The site on the UPF0178 protein U473_02870 from Bacillota is mostly helical, with greasy side chains lying among charged and polar ones. A binder has to cover the former without stripping water from the latter and leaving them unpaired. All structures here are modelled, and every outcome reflects a computed assessment of the interface, not a measurement.

Target sequence: MKILVDADAMPVKKEIVNVAKEFHLPVIMFADTSHLIDDGYSKVITVDKGRDSVDMKLVQYVKANDIVITQDYGVATMVLAKQAFAMHPNGFLFQADNLDQLLFERYLSQKSRRAGIKTSGPKKRSKGANHLFEFEFRKLVQRVYFMIK

Starting minibinder, 92 residues: DRSAERDPRRVFRVFRRRMGGDADLDREADRIKRLLRRLIRRISDDQQRAVFRIVRIILSIAGFLSGASPEERRRVFRVILRILQRIIRRFQ

In silico complex, binder last:
Amino acid sequence: MKILVDADAMPVKKEIVNVAKEFHLPVIMFADTSHLIDDGYSKVITVDKGRDSVDMKLVQYVKANDIVITQDYGVATMVLAKQAFAMHPNGFLFQADNLDQLLFERYLSQKSRRAGIKTSGPKKRSKGANHLFEFEFRKLVQRVYFMIK
Amino acid sequence: DRSAERDPRRVFRVFRRRMGGDADLDREADRIKRLLRRLIRRISDDQQRAVFRIVRIILSIAGFLSGASPEERRRVFRVILRILQRIIRRFQ
Repeated sequence: MKILVDADAMPVKKEIVNVAKEFHLPVIMFADTSHLIDDGYSKVITVDKGRDSVDMKLVQYVKANDIVITQDYGVATMVLAKQAFAMHPNGFLFQADNLDQLLFERYLSQKSRRAGIKTSGPKKRSKGANHLFEFEFRKLVQRVYFMIK
Repeated sequence: DRSAERDPRRVFRVFRRRMGGDADLDREADRIKRLLRRLIRRISDDQQRAVFRIVRIILSIAGFLSGASPEERRRVFRVILRILQRIIRRFQ
């Protein structure tokens, strides 16, 4: 059981490492060469920028019961197919039976919110979003940890 | 040609080639492909764009199947068919 992270533009790197340290779990961060990660705990795999394939490299490392932190629905689909767990940095778990709902909310709700979005501009991540992720991620790690003993 | 860009047959061709000859999945894929083609003709241009953004996400998954085991490919294909079926039902 290990934690795999799509580290490009990942807002919750600190929270991932905090929980991983608590359970003594390996963390592998995947990033292109334009990102530098040094948290003293995580293994960093740097992907050649010309290959444009951080996600492909990450997916190659996934084994059953791993936990993947990603914003990408295609990566999440592959993770689920490998009998692993995928969590979004907003603190929700990807599941085979909610991917259609999530995709419709992403695209159809985006059209409803586009009527309203032009009034507020680009959204910033809320202060509470990282705490929500850490709480939900700890719950997931506990569940998987006890499931596999 | 815009009709070629909005053609779900490309999605199924890519994944079927890699699925390894599962006849039950092939039959289900054909049914869902036909339903999706009919749906596209009935929905607005905005709804078509949303559906084809999802289709493009699904097509990107094909790149991950290189090196996947036959069982992993079948699990991916089952997930994809379920997503498409549920999308179609949302317009029913």

The starting design, which the model cannot place reliably on the target, is the first reference. Each mutant is built from the current reference and compared with it.

## Mutant 1: A23G+E72L

The calculation disfavors A23G+E72L. Binder position 23 in helix 3 loses its methyl group, and position 72 in helix 5 loses its charge. Neither design docks convincingly, so contacts cannot explain the result.

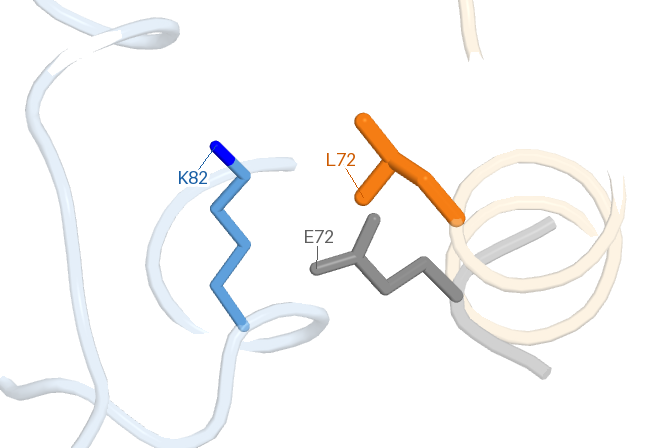
E72L near target Lys82, with the old side chain gray, the new one orange and target residues blue. Only one of the repeated predictions is pictured each time, with dashes for its possible hydrogen bonds; the text follows the consensus of the predictions, so the two can differ.

## Mutant 2: Q47G+F91I

Q47G+F91I is inferior by the score. It removes a loop side chain and an aromatic ring in helix 5, but the binding mode stays too uncertain to assign a cause. The starting design remains the reference.

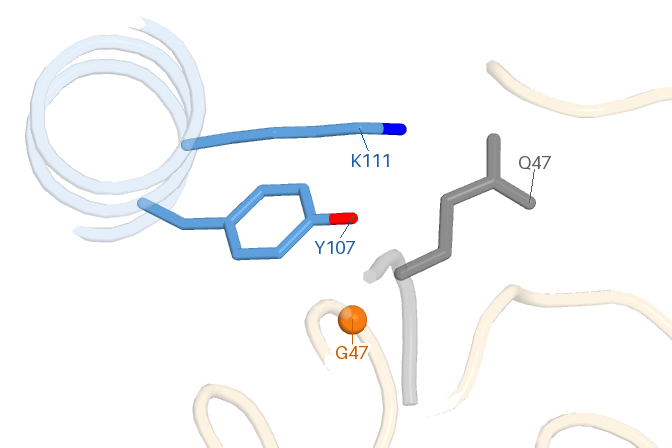
Q47G with target Tyr107 and Lys111.

## Mutant 3: S60K

With S60K, predicted affinity rises. A credible complex appears, in which binder Lys60 in helix 4 forms salt bridges with target Asp52, Asp55 and Asp72. Serine is short and neutral, whereas lysine can carry a positive charge into this acidic cluster, which probably helps locate the helix. This becomes the reference.

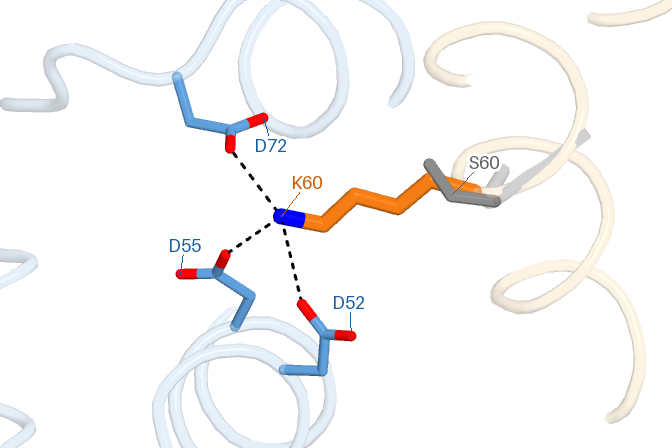
S60K with target Asp52, Asp55 and Asp72.

## Mutant 4: G63R+V76A

G63R+V76A is favored by the calculation, and both replacements are kept. In helix 4, Gly63 only grazes target Met56, while Arg63 pairs with target Asp52. In helix 5, Val76 rests against target Met78, while the smaller alanine just brushes Met78 and Ala81.

Binder Ile57 also gains contact with target Tyr73, and Ile61 with target Met78. The added charge, a closer fit or both could be responsible.

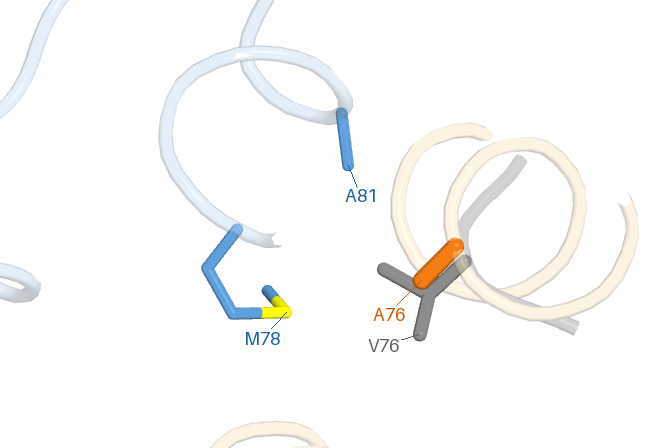
V76A with target Met78 and Ala81.

## Mutant 5: R53L+R82E

Predicted affinity falls with R53L+R82E. Leu53 in helix 4 keeps the arginine's contact with target Tyr107, but Glu82 in helix 5 gives up contact with target Asp97 and only skims Ala96. Binder Ile54 loses target Tyr107, and Ile83 moves from target Leu103 to Leu99. Repulsion between the new glutamate and Asp97 is plausible, though neither replacement is tested alone.

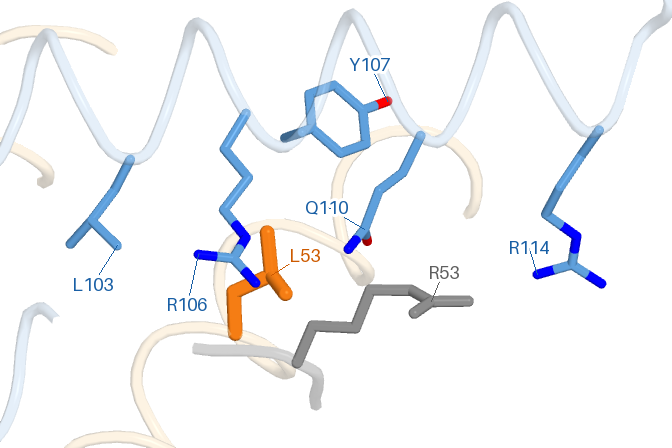
R53L with target Leu103, Arg106, Tyr107, Gln110 and Arg114.

## Mutant 6: I61N+R75H

I61N+R75H is far inferior by the score, and the model no longer finds a dependable complex. In the reference, binder Ile61 lies against target Gly74, Thr77 and Met78, while binder Arg75 hydrogen-bonds to the backbone of target Ala81 and touches Gln83. Asparagine may be too polar for that first surface, and histidine may lack the reach for the second.

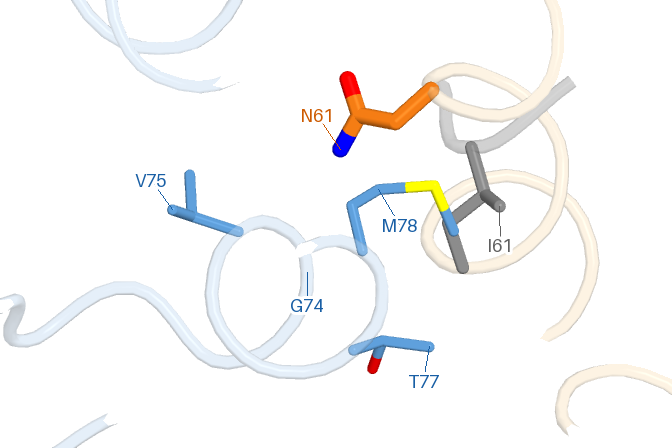
I61N with target Gly74, Val75, Thr77 and Met78.

## Mutant 7: I57W+F64L

The calculation favors I57W+F64L, both in helix 4, making it the new reference. Ile57 meets target Tyr73, while Trp57 also reaches Leu103 and hydrogen-bonds to Thr77. An indole suits such a spot, offering a broad nonpolar face and an NH donor. Leu64 retains the phenylalanine's contacts with target Asp55, Met56, Val59, Val75 and Met78, and adds Gly74.

The binder also shifts. Its Arg53 now hydrogen-bonds to the backbone of target Leu103, and its Ile83 meets target Ala96 and Leu99, while Ile61 leaves target Met78. Credit belongs to the pair.

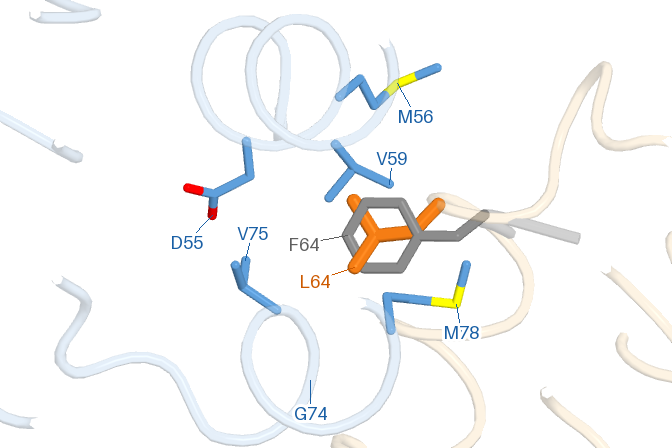
F64L with target Asp55, Met56, Val59, Gly74, Val75 and Met78.

## Mutant 8: R82W+F91I

R82W+F91I leaves predicted affinity about level, and the reference stands. Binder Trp82 keeps the arginine's contact with target Ala96 and adds Asp97, while Ile91 meets target Phe104 as Phe91 does. These helix 5 positions seem tolerant, unless opposing effects cancel.

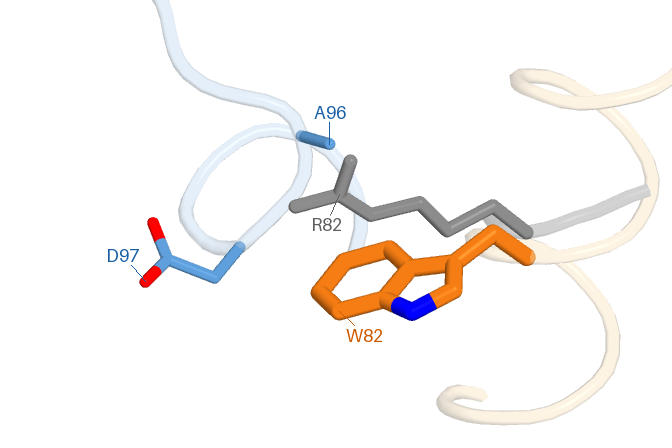
R82W with target Ala96 and Asp97.

## Mutant 9: R2I+K60M

Predicted affinity falls sharply for R2I+K60M. Position 2 in helix 1 has no persistent target contact with either residue. Met60 loses the lysine's salt bridges and only grazes target Asp72 and Gly74. The binder shifts, and its Arg53 loses the backbone hydrogen bond. Methionine has similar reach to lysine, so the missing charge is the likely cause, consistent with S60K.

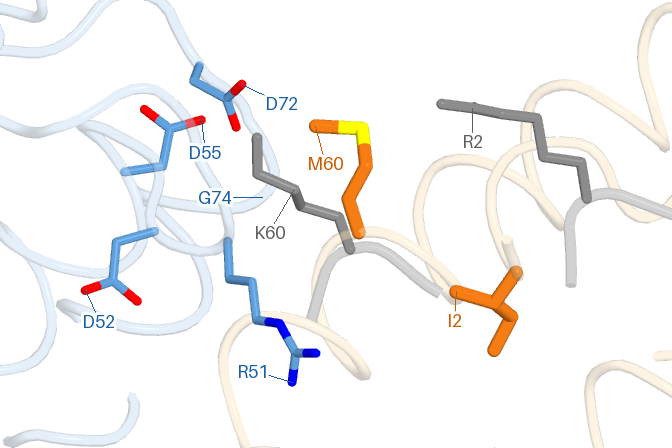
K60M, from the R2I+K60M mutant, with target Arg51, Asp52, Asp55, Asp72 and Gly74.

## Mutant 10: A76I

A76I alone is strongly disfavored by the calculation. Binder Ala76 lightly touches target Met78 and Ala81, and with isoleucine there is no reliable docking. Light contact evidently need not mean spare room. Valine permits a complex in an earlier reference, but the larger isoleucine probably crowds the present arrangement.

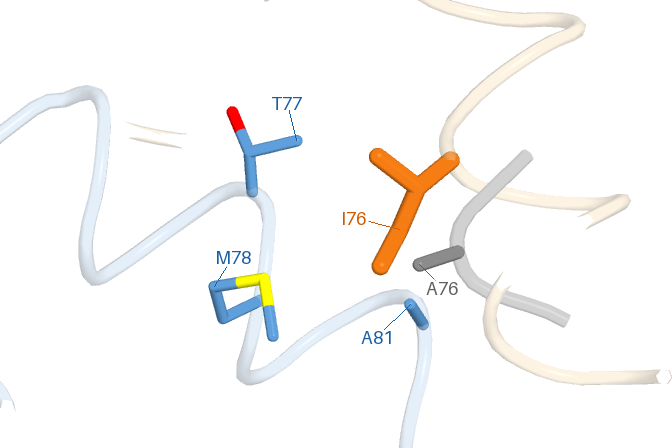
A76I with target Thr77, Met78 and Ala81.

## Mutant 11: R53F+R75L

By the score, R53F+R75L is inferior. Binder position 53 leaves target Leu103 and Tyr107 for Arg106 and Gln110, losing its hydrogen bond to the Leu103 backbone. Leu75 still touches target Ala81 but cannot hydrogen-bond to its backbone. The lost polar bonds may explain the decline, which a new bond from binder Gln47 to target Tyr107 does not offset.

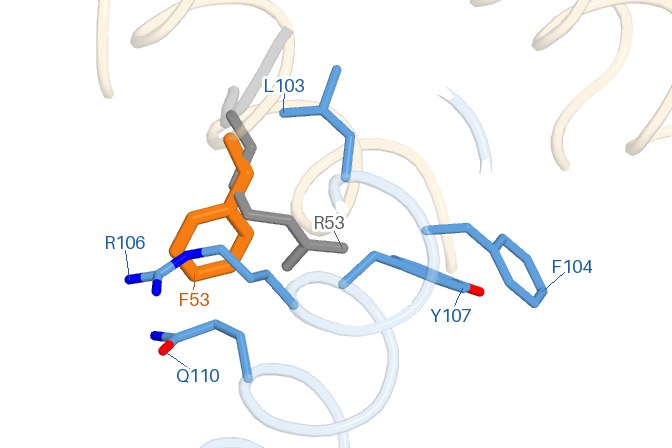
R53F with target Leu103, Phe104, Arg106, Tyr107 and Gln110.

## Mutant 12: L65D+I87Q

L65D+I87Q brings a large fall in predicted affinity. Binder Asp65 stays against target Met78, putting a carboxylate where leucine offers a hydrophobic partner, probably at a high desolvation cost. Gln87 trades the isoleucine's packing against target Asp100 for a hydrogen bond to that residue's backbone. Binder Arg53 and Trp57 also lose their hydrogen bonds, so the disturbance extends beyond the replaced positions.

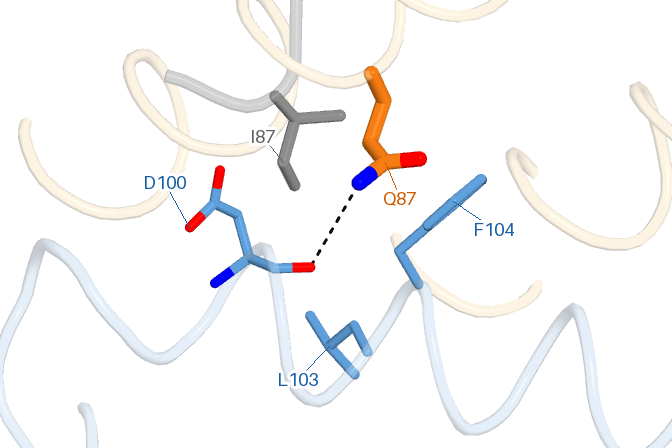
I87Q with target Asp100, Leu103 and Phe104.

## Mutant 13: E72L+R86L

E72L+R86L is superior by the score and becomes the reference. Binder Glu72 gives up a salt bridge with target Lys82, and Leu72 instead lies against target Met78, Ala81 and Lys82. Binder Arg86 likewise gives up its bridge to target Asp100, while Leu86 keeps contact with Asp97 and Asp100 and adds Ala96.

Binder Val79 gains target Leu80, although Arg75 loses its backbone hydrogen bond. Broader nonpolar coverage seems to outweigh these polar pairings. E72L also appears in the inferior first mutant, but with a different partner and no settled binding mode.

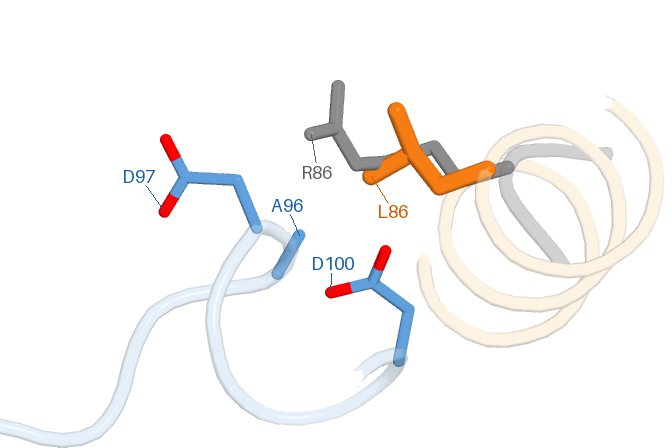
R86L with target Ala96, Asp97 and Asp100.

## Mutant 14: Q47W+I83D

The calculation heavily disfavors Q47W+I83D, which yields no trustworthy complex. In the reference, binder loop residue Gln47 contacts target Phe104 and Tyr107, and binder Ile83 sits against target Ala96, Leu99 and Asp100. An aspartate there would face both nonpolar groups and a like charge, though the bulky tryptophan could also contribute.

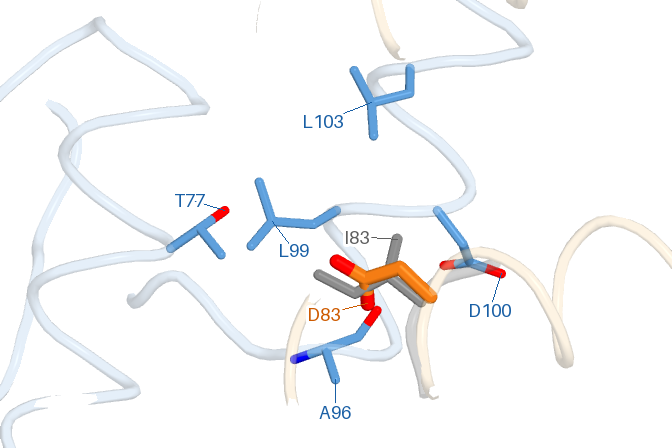
I83D, laid onto the earlier design's pose, with target Thr77, Ala96, Leu99, Asp100 and Leu103.

## Mutant 15: I61V+V79I

Predicted affinity is essentially unchanged by I61V+V79I, so the reference stays. Binder position 61 still meets target Gly74 and Thr77, and position 79 still meets target Thr77, Leu80 and Ala81. Both side chains remain branched and nonpolar, which appears to matter more than a single carbon.

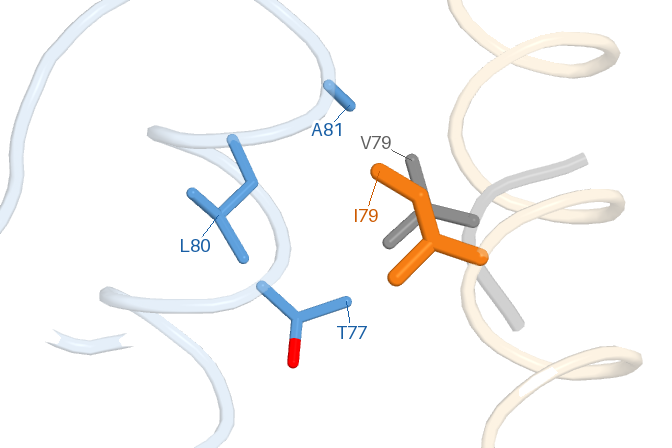
V79I with target Thr77, Leu80 and Ala81.

## What the target wants

The best design is mutant 13, far superior to the start by the score and with a confidently modelled interface. It carries I57W+S60K+G63R+F64L+E72L+V76A+R86L.

Final sequence: DRSAERDPRRVFRVFRRRMGGDADLDREADRIKRLLRRLIRRISDDQQRAVFRIVRWILKIARLLSGASPELRRRAFRVILRILQLIIRRFQ

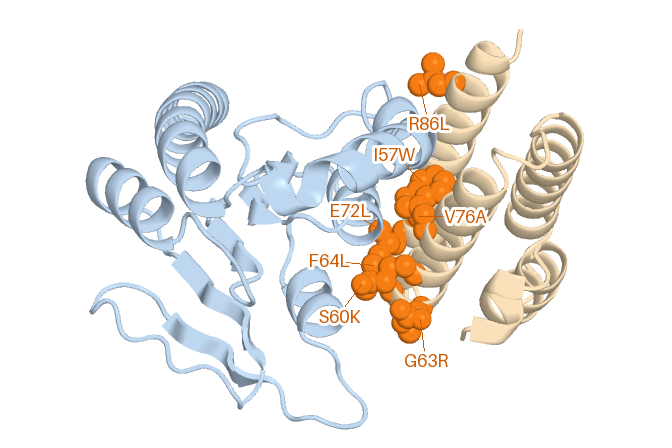
The whole final complex, with the target pale blue, the binder pale orange and side chains that differ from the start as orange spheres.

The predictions favor an interface carried by binder helices 4 and 5. The clearest preferences, each isolated by a single replacement, are for lysine at position 60, facing target Asp55 and Asp72, and a small residue at 76, beside target Met78. Arg63 is retained but shows no target contact in the final model.

Around these, the calculations favor nonpolar side chains at binder positions 61, 64, 65, 72 and 79, covering the target helix that bears Thr77, Met78 and Ala81, and at 83, 86 and 87, along the target stretch from Ala96 to Leu103. Binder Trp57 spans the two regions. The binder's Arg53 and Arg75 supply hydrogen bonds at the edges, and its Arg90 pairs with target Asp100.

The predictions argue against losing the charge at binder position 60 or adding bulk at 76. With less certainty, since the replacements come in pairs, they also disfavor polar or acidic residues at 61, 65, 83 and 87, glutamate at 82, and nonpolar substitutes for the arginines at 53 and 75.